Mutations at the interface between a nanobody and a tail assembly chaperone

Target, a tail assembly chaperone or one domain of it: MANVNFDFNKVKRSFMTVTLKDNRRIVVKMPMKKTFEKLTALQEIDTESMTAEDAMDTMGGLCAEILSNNMTRERVTVQEITENYDIEEMEALIDAYMEFAGGVKNDPN

Starting nanobody: DVQLVESGGGLVQPGGSLRLSCAASGRLSFLSTMGWFRQAPGKAREFVVAIRRSGRTFDAVSLEGRFTISRDNAKNTVYLQINSLRPEDTAVYYCASAQRFLGRRGLRPSNFDYWGQGTLVTVSS

Modelled complex:
């Protein structure tokens, strides 16, 4: 008799390792639905009326969410990101994560 | 609203170089993306290069690094440097702007809101 066993805890997983400026290593997982939706929304929102502060808070919030979705359950706060990283660094992380995740909504197939 | 004015197109020989300019006026958001597209006769408009206001750049892999975008924030102007020109680079080149944060896979014409009039680059021997 043949049995098929599937175990979600044994699924081979893709991950992205991020080294923070304080040298912590964060092993980030693939986006779940809510993060995927936020990445999609970010790319569709008209930013004409956003202040620089709004942009920094939005990008910082997304970075913190990405980094907090990790293998060790370590929490990274928005304040930690916005106080220690500039917009170019935040954008670099978000770009890298979108490439890691396979190009979210904007990939034309 | 944003207005884009291109300059620098012309006739060049294969192997030559050309620099296009795009001056933007109006308010660009902190997360905006500017870029260059091109359209050869009978073909769809295609992505060439882009740059965000932050300075991050993207280029089309198929163009093998021959196309470089740069930005002068003081003049609110982006430049397209085209090197090692080939006859297949003959096209109308368009400057475009999006008031959106765009990842690499979103760098396609439908996501750009503002367009210049285009400048013709002709490569002939």
């Amino acid at each position: 008799m043949a049995n098929v066993n599937f175990d979600f805890n044994k699924v081979k997983r893709s991950f992205m390792t991020v080294t923070l400026k304080d040298n912590r290593r964060i092993v980030v997982k693939m986006p779940m639905k809510k993060t995927f939706e936020k990445l999609t929304a970010l790319q569709e929102i008209d930013t004409e009326s956003m202040t620089a502060e709004d942009a920094m808070d939005t990008m910082g919030g997304l970075c913190a969410e990405i980094l907090s979705n990790n293998m060790t359950r370590e929490r990274v706060t928005v304040q930690e990101i916005t106080e220690n990283y500039d917009i170019e660094e935040m954008e670099a992380l978000i770009d890298a994560y979108m490439e890691f995740a396979g190009g979210v909504k904007n990939d034309p197939n | 609203d944003v207005q884009l004015v291109e300059s620098g197109g012309g006739l060049v020989q294969p192997g030559g170089s050309l620099r296009l300019s795009c001056a933007a006026s109006g308010r660009l958001s902190f997360l905006s993306t500017m870029g260059w597209f091109r359209q050869a006769p009978g073909k769809a408009r295609e992505f060439v290069v882009a740059i965000r206001r932050s300075g991050r750049t993207f280029d089309a892999v198929s163009l093998e690094g021959r196309f470089t975008i740069s930005r002068d924030n003081a003049k609110n102007t982006v430049y397209l440097q085209i090197n090692s020109l080939r006859p297949e680079d003959t096209a109308v080149y368009y400057c475009a702007s999006a008031q959106r944060f765009l990842g690499r896979r979103g760098l396609r014409p439908s996501n750009f809101d503002y367009w210049g009039q285009g400048t013709l680059v002709t490569v002939s021997s």

The site combines hydrophobic helix positions on the target (L42, A55, M59, I87, I94) with its acidic E91 and D95, a loop around T47 and the C-terminal tail. All three binding loops of the nanobody, CDR1 to CDR3, reach it. Numbering is sequential along each chain and follows no antibody scheme. Nothing here is measured: structures and binding effects alike are computed predictions. Mutations are always in the binder, and each round is compared with the parent, the best design so far, which changes only where stated.

Round 1 makes F101L, R104S and R108E in CDR3. F101 lies against target L42, M59, E91 and I94, R104 grazes target E99, and R108 hydrogen-bonds to the backbone of target N106. Introducing them brings a decline in predicted binding. No reliable bound model emerges; a smaller residue at 101 and less positive charge near an acidic target may both contribute.

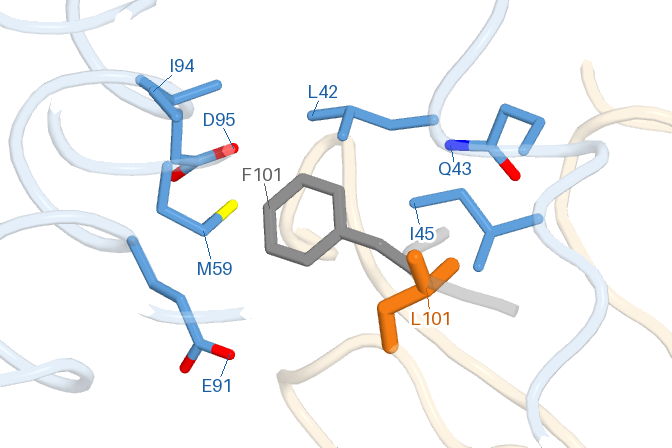
F101L, with the old side chain gray, the new one orange and target residues including L42, M59 and I94 blue. In every panel, a dashed line is a polar contact in that particular model; only those that persist from model to model count as bonds in the text.

Round 2 tries S54N, G103S and R104Y. S54 hydrogen-bonds to target E91, the G103 backbone bonds to target Q43, and R104 only brushes target E99. For binding to the target, the set is predicted to be detrimental. The variant cannot be placed with confidence, leaving the cause unresolved.

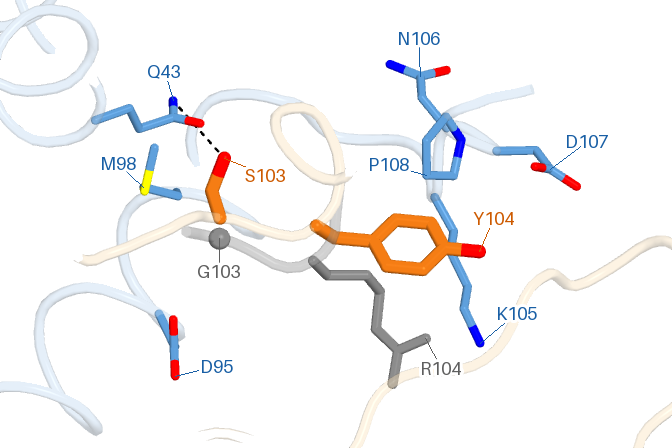
R104Y and G103S, with target Q43, D95, M98 and N106.

Round 3 combines F30L, R52N, G106T and R108M. F30 rests on target A52, A55 and I87, and R52 forms salt bridges with target E91 and D95. G106 skims target N106, to which R108 hydrogen-bonds. Computed binding is much weaker, and the pose is uncertain. Removing the charge of R52 is a plausible cause, though not an isolated one.

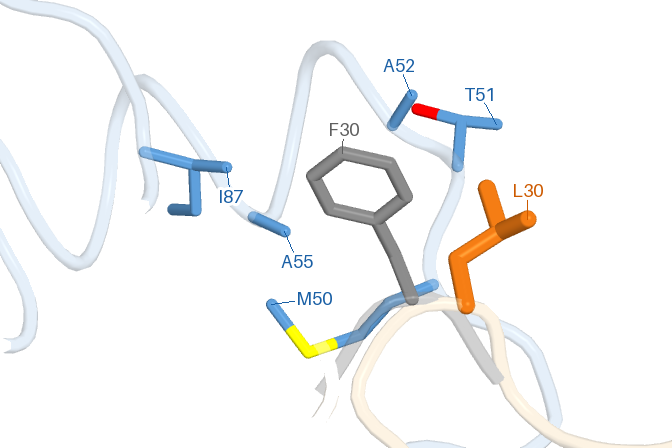
F30L laid onto the parent's pose, with target A52, A55 and I87.

Round 4 makes G106R alone, at a CDR3 glycine that scarcely reaches target N106. Introducing it gives a large improvement in predicted binding. The arginine lies along target Q43 and forms a salt bridge with target E44, so its length and charge probably engage surface that glycine leaves unused. This variant becomes the parent.

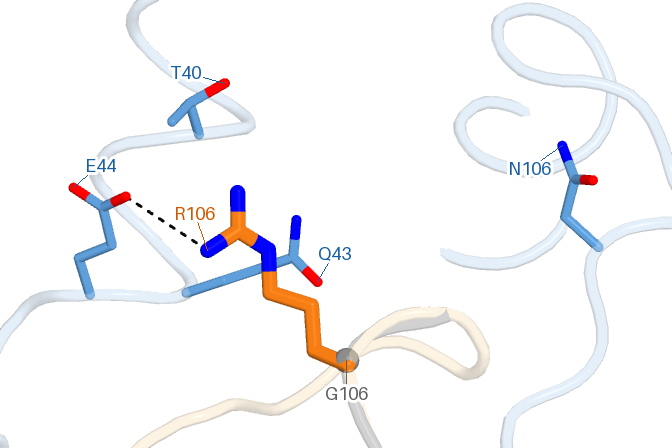
G106R, with target T40, Q43, E44 and N106.

Round 5 makes Q99N, G103Y and Y114T in CDR3. Q99 pairs its backbone with target T47 and touches target E48, G103 bonds to target Q43, and Y114 has no lasting contact. The combination is predicted to be beneficial and is carried forward. N99 preserves the contacts of glutamine. Y103 hydrogen-bonds to the backbone of target L39 and nestles among target L39, Q43, I94 and M98, while binder R100 and F101 give up some packing. A ring that covers hydrophobic surface and offers a hydroxyl is the likeliest source of the gain, but it is not tested alone.

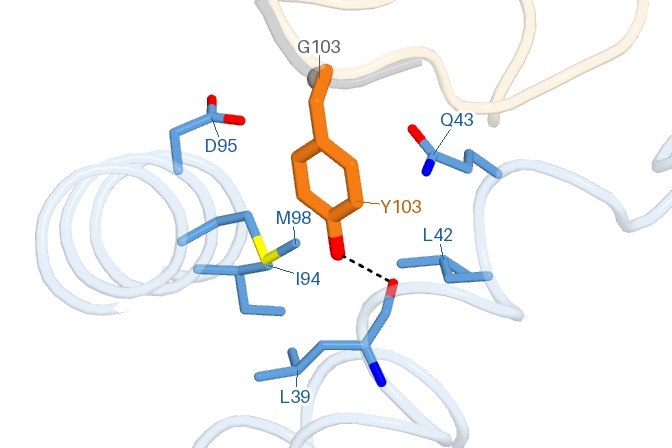
G103Y, with target L39, Q43, I94 and M98.

Round 6 tests L31V, R100P and R105I. L31 contacts target T47, M50, A55 and M59, R100 bonds to target Q43 and E44, and R105 lightly meets target E99, G102 and G103. Computation gives far weaker binding, with no dependable pose. Valine may be too short for the CDR1 patch, and proline may distort CDR3.

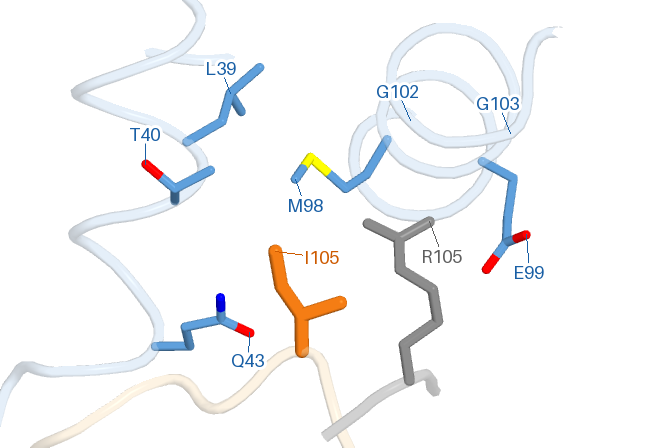
R105I laid onto the parent's pose, with target E99, G102 and G103.

Round 7 makes N99R, F101G and R106G. N99 pairs with target T47, F101 covers target L42, M59 and E91, and R106 engages target Q43 and E44. Together they produce a steep decline in predicted binding. The complex is not confidently modelled, but undoing round 4 and deleting an interface ring could each be costly.

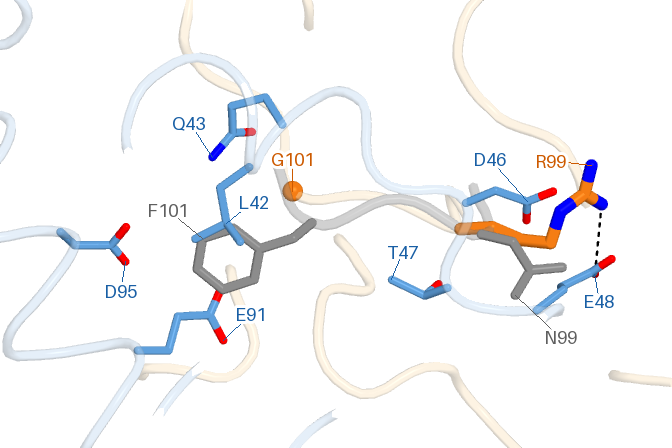
F101G and N99R, with target L42, T47, E48 and E91.

Round 8 combines F30L, R56P, R104S and R108S. F30 touches target A52, A55, M56 and I87, while R56 lies over target E91 and A92 and forms a salt bridge with target D95. R104 and R108 make little or no contact. For binding, the set is predicted to be beneficial, and it becomes the parent. L30 keeps the same partners, P56 meets target E88, and S108 hydrogen-bonds to target D107. Binder L31 gains target I87 and binder F101 regains target I94, while binder R106 trades target E44 for D107. Better hydrophobic seating may outweigh the lost salt bridges, though this round cannot apportion credit.

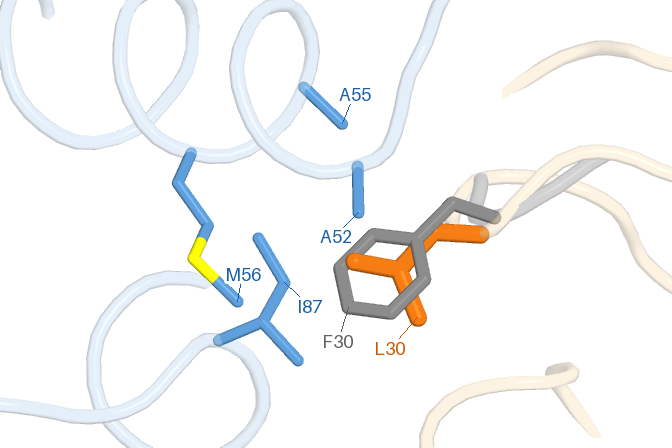
F30L, with target A52, A55, M56 and I87.

Round 9 makes R106P. The arginine touches target Q43 and V104, bonds to the backbone of target K105 and pairs with target D107. Computed binding is far weaker. Proline only grazes D107, and binder Y103 loses its packing against target L39 and I94, although binder L102 and S104 pick up target Q43. A short, rigid residue probably both releases the target's tail and reshapes CDR3.

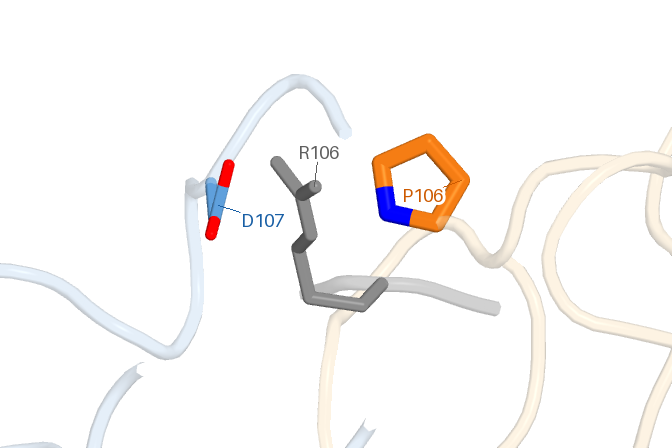
R106P with target D107, the parent laid onto the variant's pose.

Round 10 tries L30V, Y103L, S108H and S110T. L30 sits on the patch around target A55, Y103 spans target L39 to M98 and V104, S108 bonds to target D107, and S110 has no steady partner. Introducing these lowers predicted binding. V30 hardly reaches its patch, L103 retains only target Q43 and M98, and H108 and T110 make no stable contact. Thinner packing and lost hydrogen bonds probably share the cost.

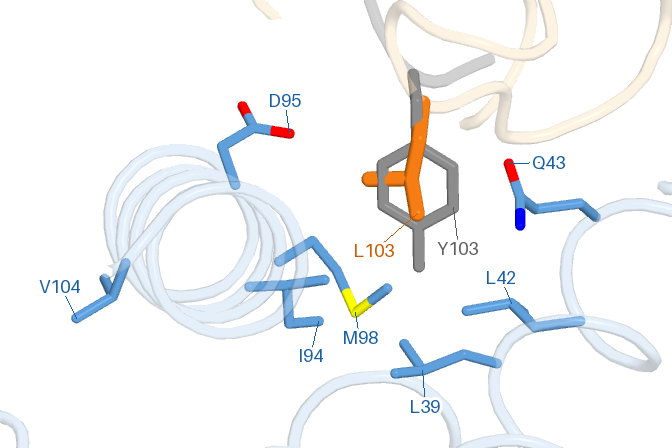
Y103L, with target L39, Q43, I94 and M98.

Round 11 makes S29E, Y103I, R106S and P109L. S29 hydrogen-bonds to target T47, Y103 bonds to target L39, R106 holds the target's tail, and P109 has no regular contact. The set is predicted to be strongly detrimental, and no trustworthy pose results. Losing R106 may suffice, and a glutamate near target E48 could add repulsion.

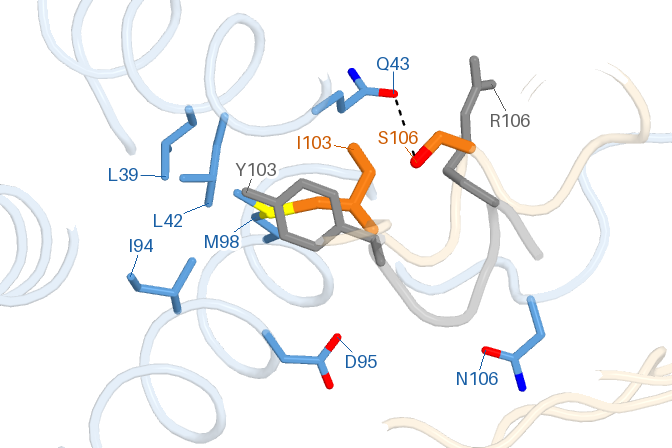
Y103I and R106S, with target L39, Q43, M98 and N106.

Round 12 makes L30F, restoring the starting residue where leucine contacts target A52, A55, M56 and I87. Computation gives weaker binding. Phenylalanine keeps all of these but M56, and in CDR3, binder S108 and N111 lose their hydrogen bonds to target D107. Leucine is thus favored in this parent, perhaps because the bulkier ring alters how the whole nanobody sits.

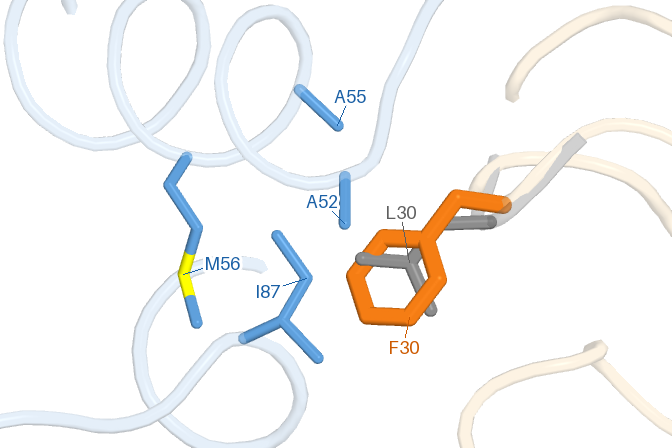
L30F, with target A52, A55, M56 and I87.

Round 13 tests S54K, Y103W and R106N. The old residues hydrogen-bond to target E91, L39 and K105, respectively. Replacing them brings a large decline in predicted binding. K54 gains a salt bridge with target E88, but W103 keeps only target Q43 and M98, and binder N106 has no steady partner. The CDR3 losses appear to outweigh the new charge pair.

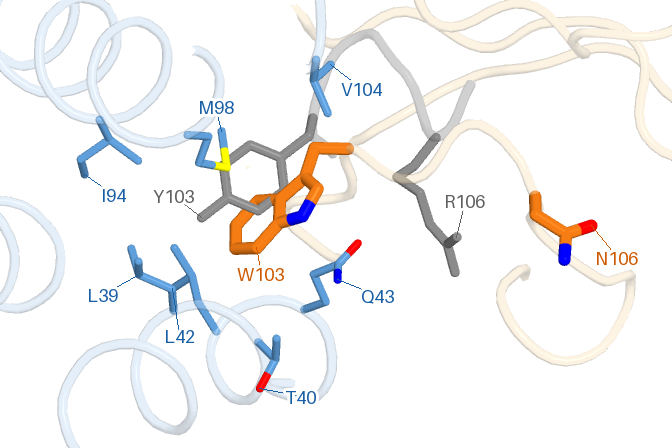
Y103W and R106N, with target L39, Q43, M98 and V104.

Round 14 makes F101V, where the ring lies among target L42, M59, E91 and I94. For binding to the target, this mutation alone is predicted to be highly detrimental. No reliable complex is obtained. Valine is hydrophobic too, so the position probably needs the reach and broad face of the ring, consistent with the earlier sets containing leucine or glycine here.

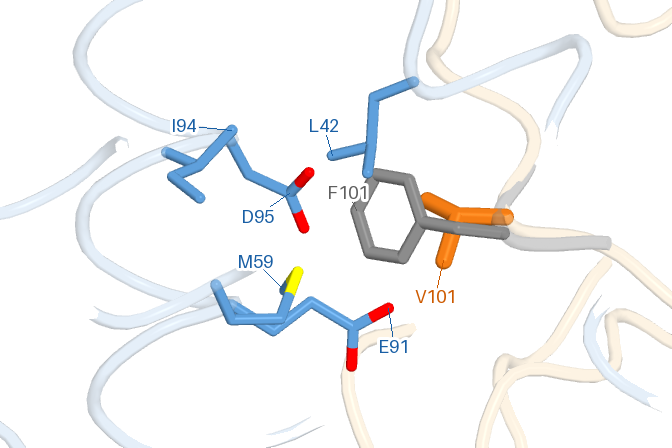
F101V, with target L42, M59, E91 and I94.

Round 15 combines L31P, S54T and S110T. L31 rests against target T47, A55, M59 and I87, S54 bonds to target E91, and S110 lacks a stable contact. Computed binding is much weaker, with the binder's placement in doubt. Proline may disturb both the packing and the backbone of CDR1, though S54T could also contribute.

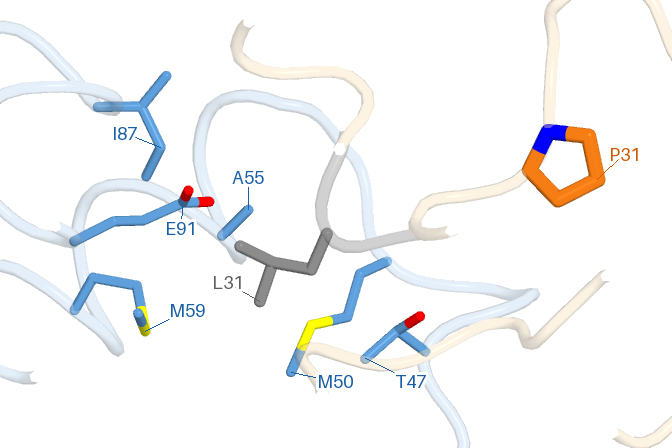
L31P laid onto the parent's pose, with target T47, A55, M59 and I87.

Round 16 makes L30Y, R52N and Y103I. L30 occupies the patch around target A55, R52 pairs with target E91 and D95, and Y103 covers target L39, I94 and M98. Introducing them gives a sharp drop in predicted binding. Without a credible pose, crowding at 30, lost charge at 52 and lost packing at 103 all remain possible causes.

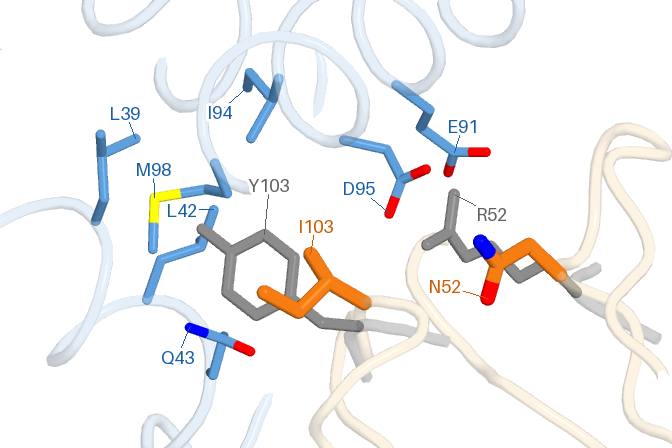
Y103I and R52N, with target L39, E91, I94 and D95.

Round 17 makes R105G. This CDR3 arginine forms a salt bridge with target E99 and leans on target V104 and K105. For binding, the mutation is predicted to be about neutral, and it is not retained. Glycine makes no lasting contact, and target D107 loses its salt bridge to binder R106 and its hydrogen bond to binder N111. These polar links may add little, perhaps because water competes for them.

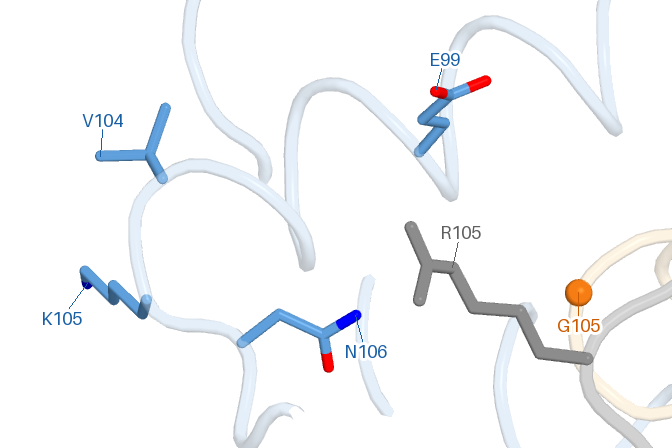
R105G, with target E99, V104, K105 and N106.

Round 18 tries P56W, R106Y and N111D. P56 touches target E88, R106 stretches from target Q43 to the tail, and N111 bonds to target D107. Computation gives far weaker binding. W56 merely brushes target E91 and D95, Y106 contacts only target P108, and D111 disengages. Losing the arginine probably matters, and aspartate may be repelled by target D107.

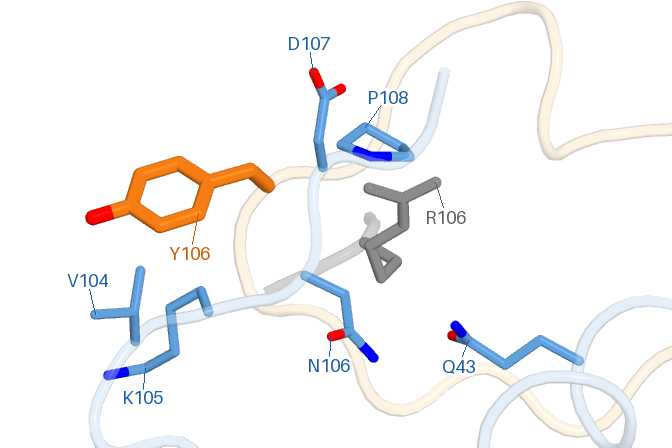
R106Y, with target Q43, V104, D107 and P108.

Round 19 makes S110Y at a CDR3 position with no persistent target contact. Introducing it gives essentially no shift in predicted binding, and the parent stays. Tyrosine finds no steady partner either, suggesting that the position lies outside the interface.

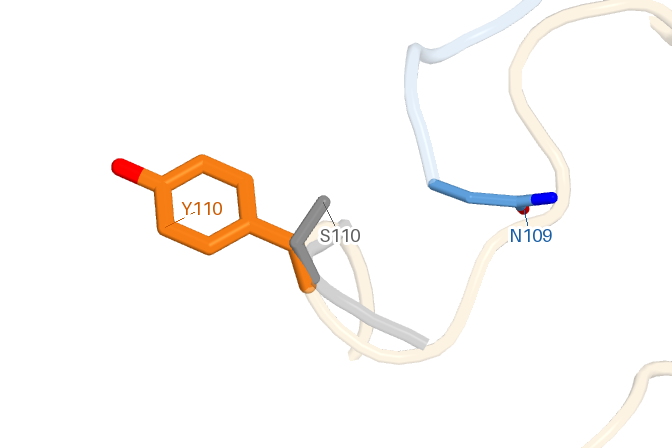
S110Y, with target N109.

The best design is the parent from round 8, predicted to bind far better than the start and modelled with a confident interface. It carries F30L, R56P, Q99N, G103Y, R104S, G106R, R108S and Y114T.

Final nanobody: DVQLVESGGGLVQPGGSLRLSCAASGRLSLLSTMGWFRQAPGKAREFVVAIRRSGPTFDAVSLEGRFTISRDNAKNTVYLQINSLRPEDTAVYYCASANRFLYSRRLSPSNFDTWGQGTLVTVSS

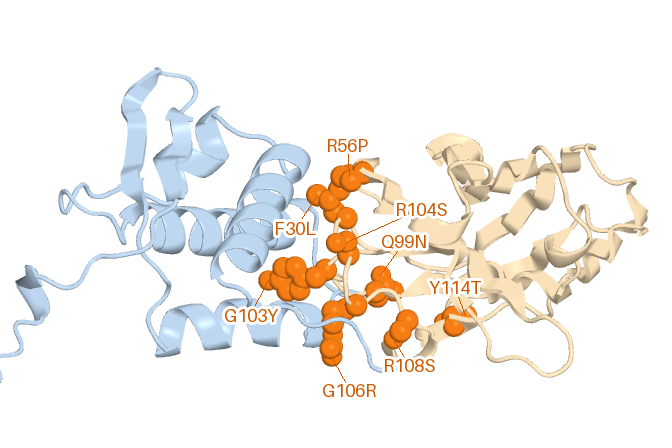
The whole final complex, with the target pale blue, the binder pale orange and side chains that differ from the start as orange spheres.

The predictions favor a binder whose CDR3 places phenylalanine at 101 against target L42, M59 and I94, and arginine at 106 between target Q43 and the tail. Single mutations support both choices. The arginine's reach seems to matter more than any one salt bridge. Tyrosine at 103, covering target I94 and M98 while bonding to the backbone of target L39, also appears favored, although it changes only alongside other mutations. In CDR1, leucine at 30 is preferred to phenylalanine for the patch around target A55. Combined mutations suggest keeping binder L31 beside it, along with a positive R52 facing target E91 and D95 and a small, polar S54. Binder position 99 holds target T47 through its backbone with either glutamine or asparagine.

The predictions disfavor shrinking 101 or replacing R106 and, less certainly, putting proline at 31 or 100 or exchanging Y103 for an aliphatic residue or tryptophan. Glycine at 105 and tyrosine at 110 are tolerated, making these binder positions the likeliest to vary without a cost in predicted binding.